The starting design was a 112-residue nanobody (VHH) modelled against an SGNH hydrolase-type esterase domain-containing protein from Candidatus Saccharibacteria. All structures and all gains or losses in binding described here were computed, and none was checked by experiment.

Target sequence: MQPGRILIYGDSNVWGDKGFGENGALLGRYAAKQQWPNILQQLLGDEYDIIQAGLCGRTAGEYAEQMPYLGGKIGYEIALREASPVEGVIIALGVNDASHKSASDEQIVADLQWYSTYMRAYAADSENDMAGGGSVWYIAPAIAPVQCYAPLASKLQCINEKLRTTHTTISNPLNDHDDYAPDGIHFSLQGHRRMAQRVYEYYRGAI

Starting nanobody: EVQLVESGGGLVQAGGSLRLSCVASGITLDNHYLAWYRQPPGNERDWVATIYIAFRAYADSVKGRFTVSRDNAKNTLYLQMNSLEPEDTATYYCWDKLADIWGQGTLVTVSS

Predicted starting complex, target first:
């Protein structure tokens, strides 16, 4: 019996970046067992195989011509092929896009929607080894609830509201400053645990 | 080619001010982890200040005197240094964590 495969495609928070402390220190990377995709693996058990694809700085769209690998679309095509067959993909992107001044809400939503459009075509192509089709879920992007991020938080909320009208989103459980590192962007250990639990509940149909 | 180029260093009297600039080419600095470090003569490189989106942090020795900022339109990171002390004498470097690149440095000398 082969486990069902789930690709988690995201940015620094899928990668497990600890971010910056209050003293500006680089805090490093969480141990594998502390990263929310691996905590989710433990919760789901041996029936599933979580394929983790995080990259610090990854965007859903293209903003860094000189560093094109940070644009998520090319990497997604590769990660999906390497992970296939998958029964689903969880997209955990958007915060890095929203922090770019040139990125409109509409463009960011379109860039996120592309991952579902690509999966649909990919799963329909008989040359790709896809069992059961390709479901795509999105984690609603969020940041720490602190005043300096209020404009960015409003932008992310607008993006998520637009996306969820046409696509399946998982509500972001991280609503306390203790869910984040002092930089307000990277998850704390508590944030990783809460994210894994929320995704587990959505996957099992409990919420 | 991806480069960071610092400027604005020089000789200044104690109590004076300088503004350092770090201009990026070949990358855009939006949403990057950016930091200033300094290397006093004969010593190791010390962290000075960080800016990341809205997050800002400073070494205890410079809090209240130094301010880090960024102008995304000019693709430039700044360090405003006020109330300079002889202990601030160092070569100052900017660093982009995401690209893992450093500038060449700009020398600041604070005389008493």

Residues are numbered sequentially along each chain, without an antibody numbering scheme. All three CDRs touched the target. In CDR2, Tyr52, Ile53, Ala54 and Phe55 covered a surface that included the target's Phe20, Tyr149 and the loop running from Pro182 to His186. In CDR1, Asp30 and Asn31 lay against target His100, and Tyr33 hydrogen-bonded to target His186. CDR3 supplied a salt bridge from Lys97 to target Asp17, along with some nonpolar packing, while framework Trp47 rested on the target's Asn23 and Gly24.

## Mutant 1: Y52R

With Y52R in CDR2, the modelled interface deteriorated. Tyr52 had packed against the target's Asp183, Ile185 and His186. Arginine might seem a natural partner for that aspartate, but the mutant had no reliable pose from which to read contacts. A flexible, charged chain was probably a poor substitute for a flat ring.

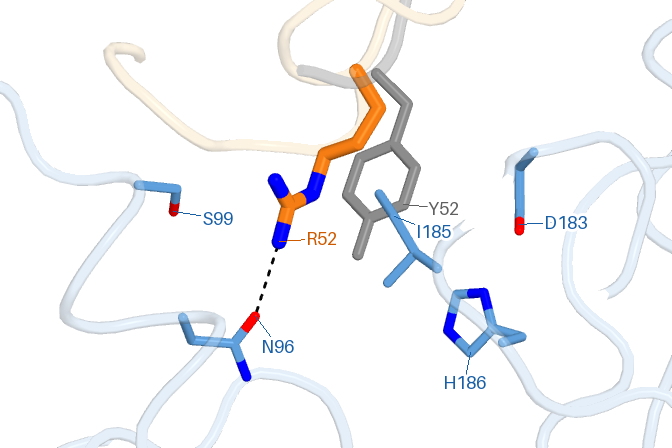
Y52R near target Asp183, Ile185 and His186, with the old side chain in gray, the new one in orange and target residues in blue. Throughout, dashed lines are the polar contacts of just the one model drawn; only those that persist from model to model count as bonds in the text.

## Mutant 2: G26A

G26A, in CDR1, left predicted binding about level. Gly26 had only grazed target Gln66, and the alanine merely brushed target Glu65. Elsewhere, the nanobody's Asp30 and Asn72 reached target Lys101, while its Asn31 slipped off target His100. A methyl group apparently added little at this edge, and the starting design remained the running best.

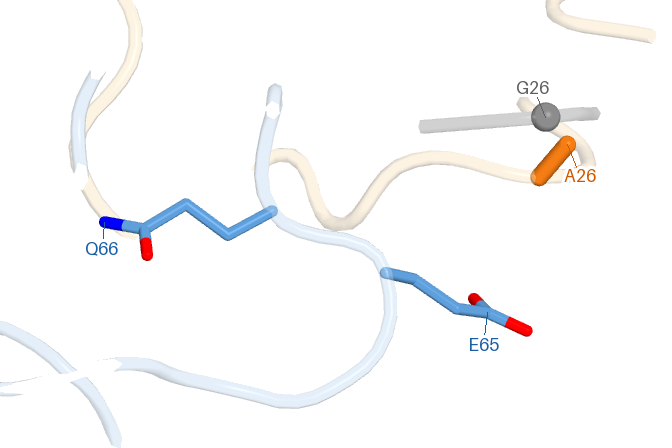
G26A beside target Glu65 and Gln66.

## Mutant 3: F55V+K97L

The pair F55V+K97L underperformed badly in silico. In CDR2, Phe55 had covered the target's Phe20, Pro182 and Asp183. In CDR3, Lys97 had paired with target Asp17 and lain along Phe20 and Leu26. The mutant could not be placed with confidence. Valine has less reach than phenylalanine and leucine cannot form a salt bridge, so either mutation, or both, could have been responsible.

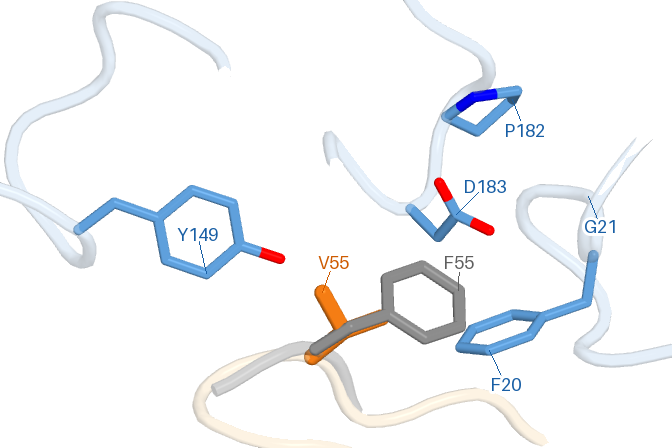
F55V near target Phe20, Pro182 and Asp183.

## Mutant 4: I53F

I53F, in CDR2, improved the modelled interface. Ile53 had touched the target's Ser99, Tyr149 and Ile185. Phenylalanine kept those partners and extended to Val95 and Leu152, both on target helices, which suggests that it filled a largely hydrophobic pocket more completely. The nanobody's Tyr52 also picked up target Phe20, although Asn31 lost its packing on target His100. This mutant became the running best.

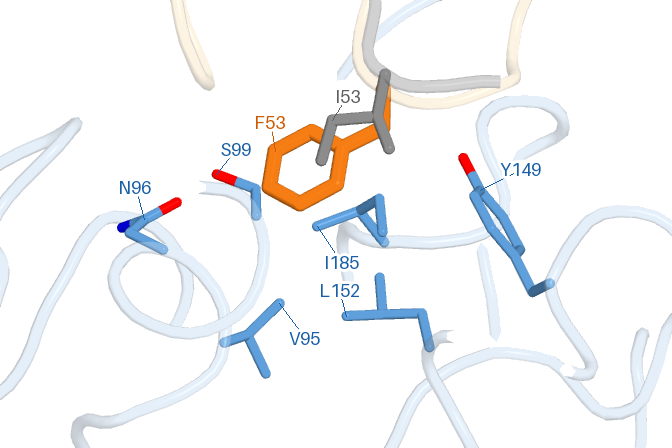
I53F among target Val95, Ser99, Tyr149, Leu152 and Ile185.

## Mutant 5: Y52T

Y52T fell far below the running best in silico. The Tyr52 ring had been lying against the target's Phe20, Asp183, Ile185 and His186, and with threonine no dependable binding pose emerged. Threonine retains a hydroxyl, but it is probably much too short to span that surface.

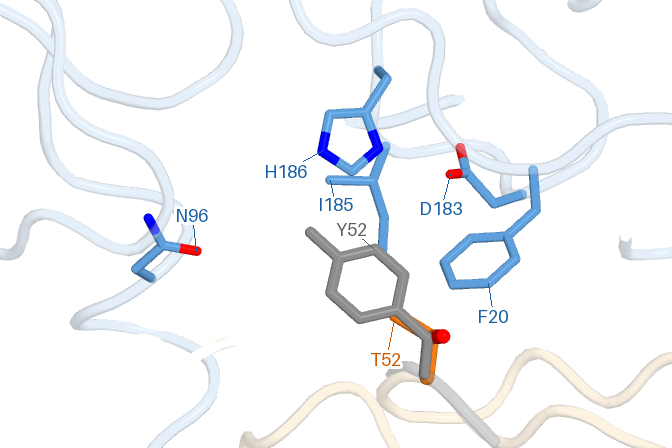
Y52T with target Phe20, Asp183, Ile185 and His186.

## Mutant 6: F55L

The modelled interface deteriorated with F55L. Leucine still touched the target's Phe20 and Asp183 but no longer reached Pro182. Aromatic rings often stack well on proline, so that loss is a plausible cause. Other contacts shifted too: the nanobody's Asp30 and Asn31 gave up interactions with target His100, and Leu98 left target Gly57. Asn31 gained a hydrogen bond to the backbone of target Ser99 and Lys97 regained its salt bridge to target Asp17, but these did not compensate.

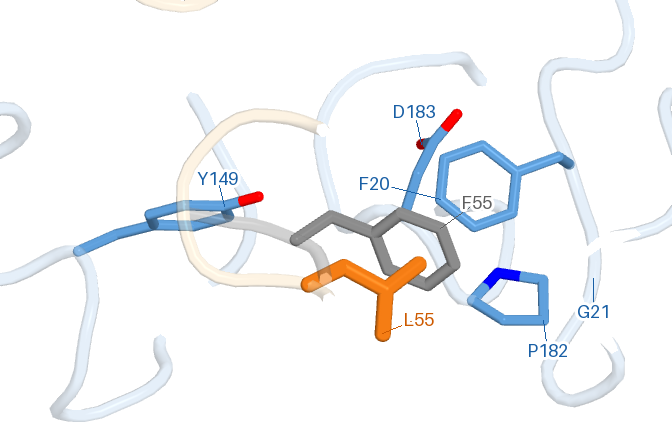
F55L beside target Phe20, Pro182 and Asp183.

## Mutant 7: Y33F+F53W

Combining Y33F in CDR1 with F53W in CDR2 made the modelled interface much worse. In the running best, Tyr33 hydrogen-bonded to the target's Asp17 and His186 and packed on Phe20 and Leu26, while Phe53 occupied the pocket lined by target Val95 and Leu152. No trustworthy pose was found for the mutant. Phenylalanine lacks the hydroxyl for those hydrogen bonds, and tryptophan may have been too big for the pocket, but the two effects could not be separated.

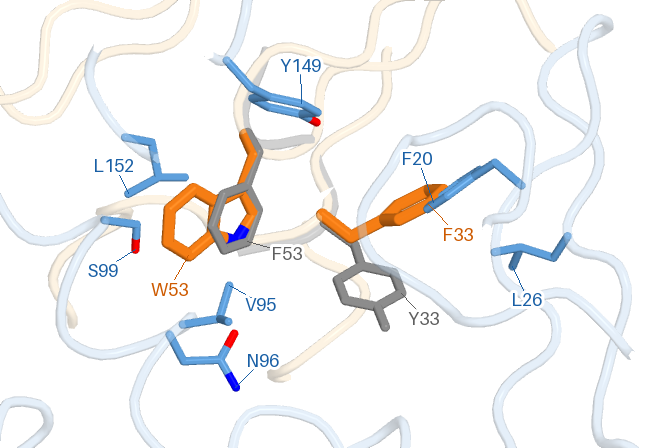
Y33F+F53W laid onto the earlier design's pose, with target Phe20, Leu26, Val95, Tyr149 and Leu152.

## Mutant 8: Y33R+F53V

Y33R+F53V underperformed the running best in silico. Arg33 formed a salt bridge with target Asp17 and kept both the hydrogen bond to His186 and the contact with Phe20, though it lost Leu26. Val53 held on to the target's Tyr149 and Ile185 but fell short of Val95, Ser99 and Leu152. An underfilled pocket is a reasonable explanation. However, arginine was never tried alone at position 33, so its own effect remained unknown.

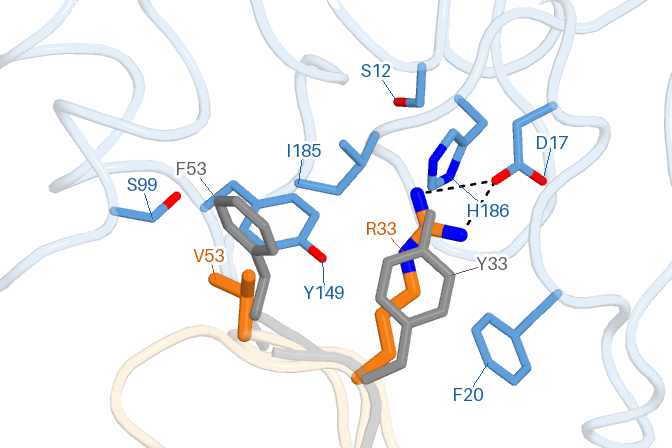
Y33R+F53V near target Asp17, Phe20, Tyr149, Ile185 and His186.

## Mutant 9: T28P

T28P, in CDR1, outperformed the running best in silico. Thr28 had made only glancing contact with the target's Tyr63 and His100. Proline packed properly against both and added Ala64. Its compact ring seems to suit these aromatic neighbours, and its restricted backbone may also have steadied the loop. The running best now carried T28P+I53F.

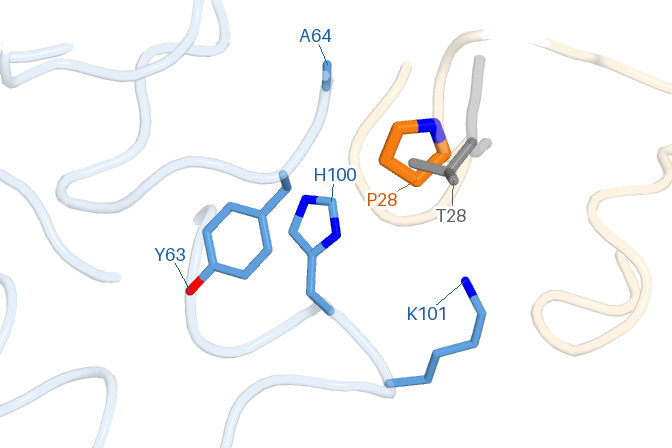
T28P beside target Tyr63, Ala64 and His100.

## Mutant 10: Y52S

Y52S caused a large deterioration in the modelled interface. Serine removed the ring that had bridged the target's Phe20, Asp183, Ile185 and His186, and the complex could not be modelled confidently. Together with the arginine and threonine results, this suggests that position 52 depended on a broad aromatic face, which neither a charge nor a small hydroxyl-bearing side chain could replace.

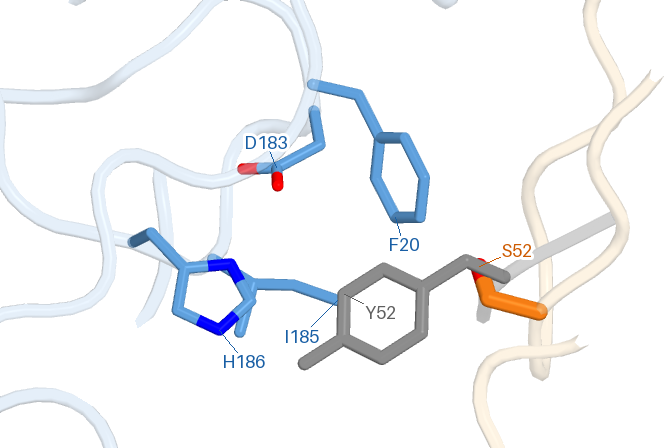
Y52S near target Phe20, Asp183, Ile185 and His186.

## Mutant 11: N31Y

The modelled interface improved with N31Y in CDR1. Asn31 had hydrogen-bonded to the target's Asn96 and His100. Tyrosine gave up those bonds and packed across Gly57, Thr59 and Asn96 instead. Glycine leaves the backbone exposed, offering a surface on which a ring can lie, and that coverage was probably worth more than the lost polar contacts. The nanobody's Gly26 also gained a backbone hydrogen bond with target Gln66, and Asn72 packed on target Lys101. N31Y joined T28P+I53F in the running best.

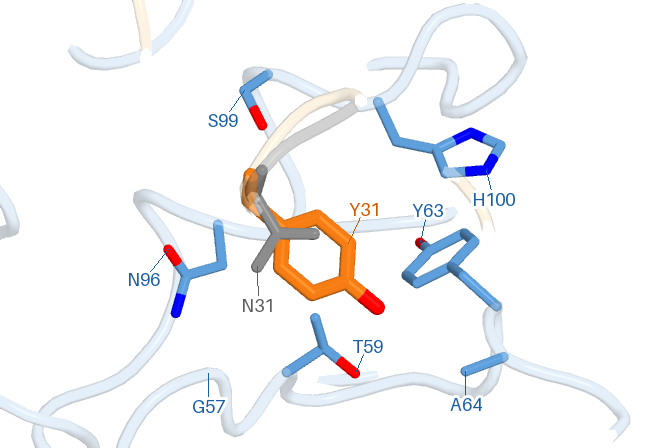
N31Y with target Gly57, Thr59, Asn96 and His100.

## Mutant 12: A54V

A54V, in CDR2, underperformed by a wide margin in silico. Valine packed on the target's Cys148 and Tyr149 as alanine had, but the backbone hydrogen bond to Tyr149 disappeared. Farther away, the nanobody's Tyr33 lost its hydrogen bonds to target Asp17 and His186 and bonded to the backbone of Gly24 instead. The branched side chain may have been too bulky for a close fit, nudging the nanobody out of position.

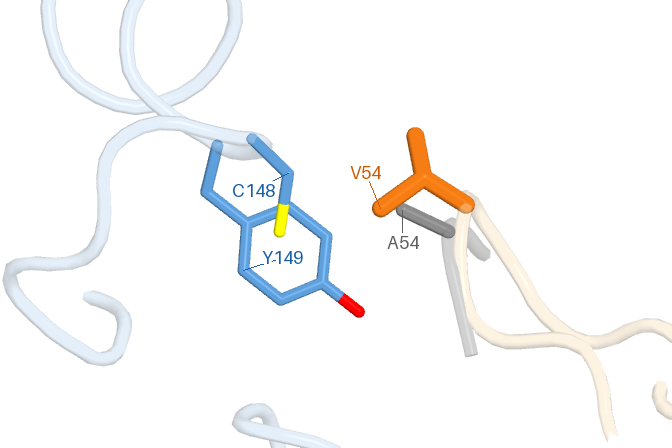
A54V against target Cys148 and Tyr149.

## Mutant 13: L98Y

With L98Y in CDR3, the design underperformed in silico. Leucine and tyrosine both packed on the target's Cys56 and Gly57, so the larger side chain found no new partner. The only other difference was added packing between the nanobody's Asp30 and target Lys101. The contacts did not explain the decline.

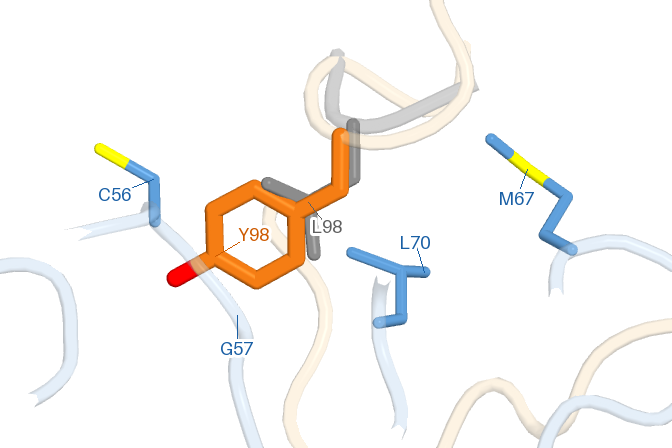
L98Y beside target Cys56 and Gly57.

## Mutant 14: Y31K

The modelled interface deteriorated sharply under Y31K. Lysine traded tyrosine's packing on target Gly57 for a hydrogen bond to its backbone, and it lay along Thr59, Tyr63 and Asn96. Elsewhere, the nanobody's Pro28 and His32 gained hydrogen bonds to target Tyr63, and Lys97 paired with target Asp17. Against that, Gly26, Asp30 and Tyr52 lost polar links to the target's Gln66, Lys101 and His186, respectively. A flat, neutral ring seems to suit this patch much better than a flexible cation, even one with plenty of neighbours.

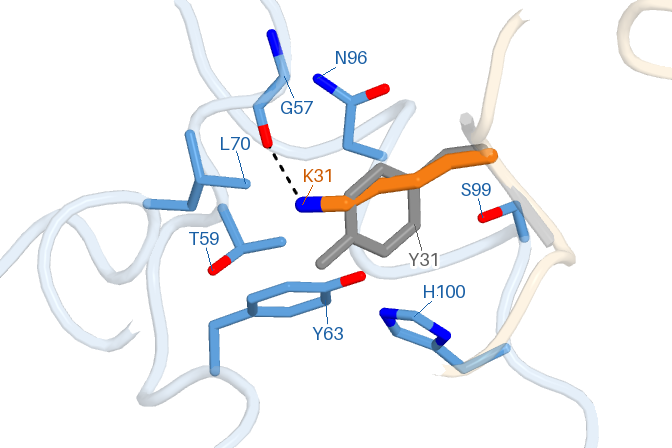
Y31K among target Gly57, Thr59, Tyr63 and Asn96.

## Mutant 15: G26Y+I27T

Together, G26Y+I27T in CDR1 improved the modelled interface. Tyr26 replaced glycine's backbone hydrogen bond to target Gln66 with packing on Gln66 and Met67. Ile27 had rested on that methionine, whereas Thr27 only skimmed the target loop from Tyr63 to Gln66. The nanobody's His32 also reached target Met67, and Asp30 exchanged its salt bridge with target Lys101 for a hydrogen bond to His100 and packing on Ser99. Glu1 and Asn72 lost backbone hydrogen bonds to the target. Methionine pairs well with aromatic rings, but neither mutation was tested alone, so the gain belonged to the pair. Both were carried into the running best.

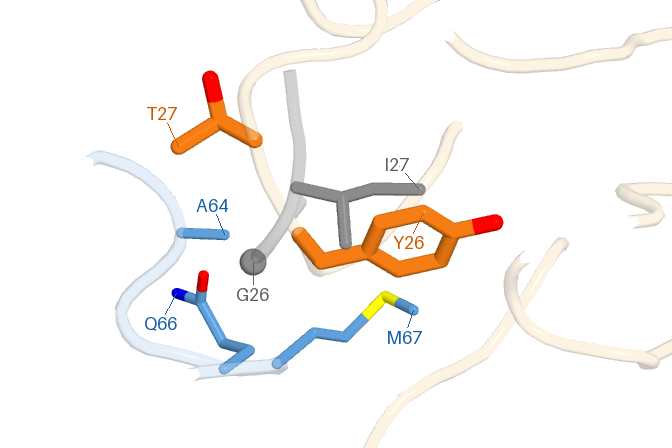
G26Y+I27T beside target Ala64, Gln66 and Met67.

## Mutant 16: Y26I

Y26I underperformed the running best in silico. Isoleucine stayed on target Gln66 but lost Met67, which the nanobody's Val2 touched instead. Ser25 gained a backbone hydrogen bond to target Gln66, but Pro28 came away from target Tyr63 and Ala64, and Asp30 lost its hydrogen bond to target His100. With Thr27 in place, tyrosine was thus preferred to isoleucine, perhaps because its longer reach helped seat the rest of CDR1.

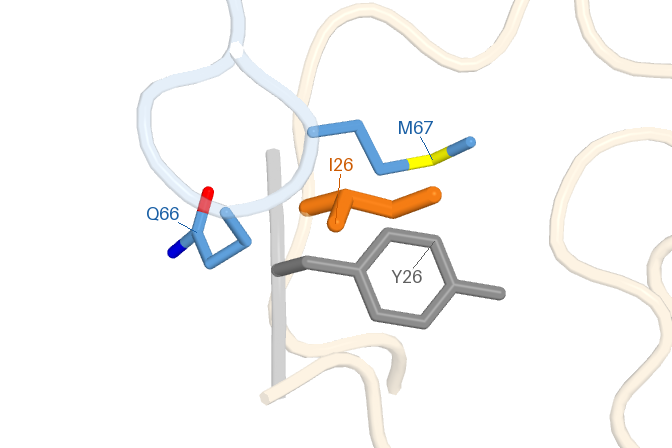
Y26I near target Gln66 and Met67.

## Mutant 17: F53S

F53S brought a steep deterioration in the modelled interface. Serine touched only target Tyr149, abandoning Val95, Ser99, Leu152 and Ile185. The nanobody also lost the hydrogen bonds from Asp30 to target His100 and from the Ala54 backbone to target Tyr149. A small polar residue presumably left the hydrophobic pocket mostly empty, in keeping with phenylalanine's earlier advantage over isoleucine.

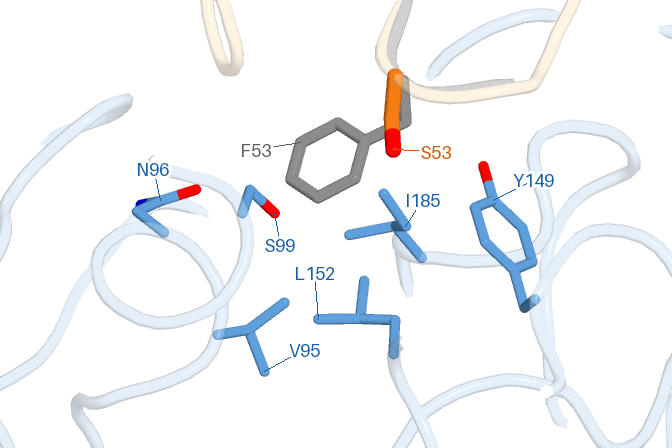
F53S with target Val95, Ser99, Tyr149, Leu152 and Ile185.

## The final design and the target's preferences

The overall best was mutant 15, carrying G26Y+I27T+T28P+N31Y+I53F. It far outperformed the starting design in silico, and its interface was predicted with confidence.

Final nanobody: EVQLVESGGGLVQAGGSLRLSCVASYTPLDYHYLAWYRQPPGNERDWVATIYFAFRAYADSVKGRFTVSRDNAKNTLYLQMNSLEPEDTATYYCWDKLADIWGQGTLVTVSS

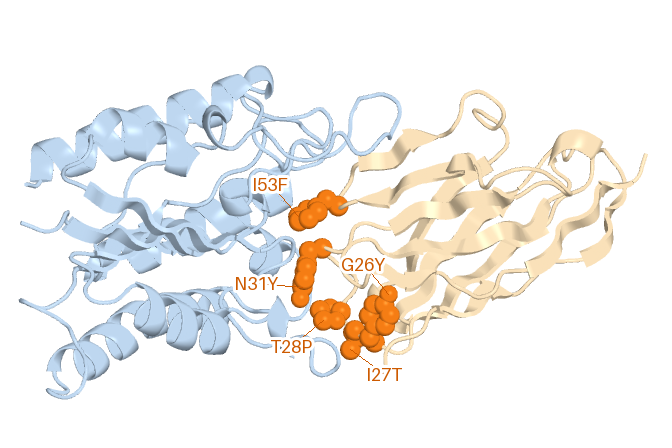
The final complex, with the target in pale blue, the nanobody in pale orange and the side chains that differ from the start as orange spheres.

The predictions favored an aromatic core in CDR2. That meant Tyr52 across the target's Phe20, Ile185 and His186, Phe53 in the pocket reaching Val95 and Leu152, and Phe55 over Pro182. Between them, position 54 did best as a small alanine, with its backbone bonded to target Tyr149.

In CDR1, they favored Pro28 against target Tyr63 and His100, Tyr31 over target Gly57 and Thr59, and Tyr26, accompanied by Thr27, on target Gln66 and Met67. Tyr33 linked the target's Asp17 and His186 and looked worth keeping, although it was only ever changed alongside another mutation. In CDR3, leucine was preferred to tyrosine at position 98.

The computed results argued against smaller side chains at 52, 53 and 55, a positive charge at 31 or 52, and extra bulk at 54. A salt bridge to target Asp17 was no guarantee of progress, since it appeared in several underperforming mutants and was absent from the final design. Overall, the predictions favored well-fitted rings covering the target's nonpolar patches and exposed backbone.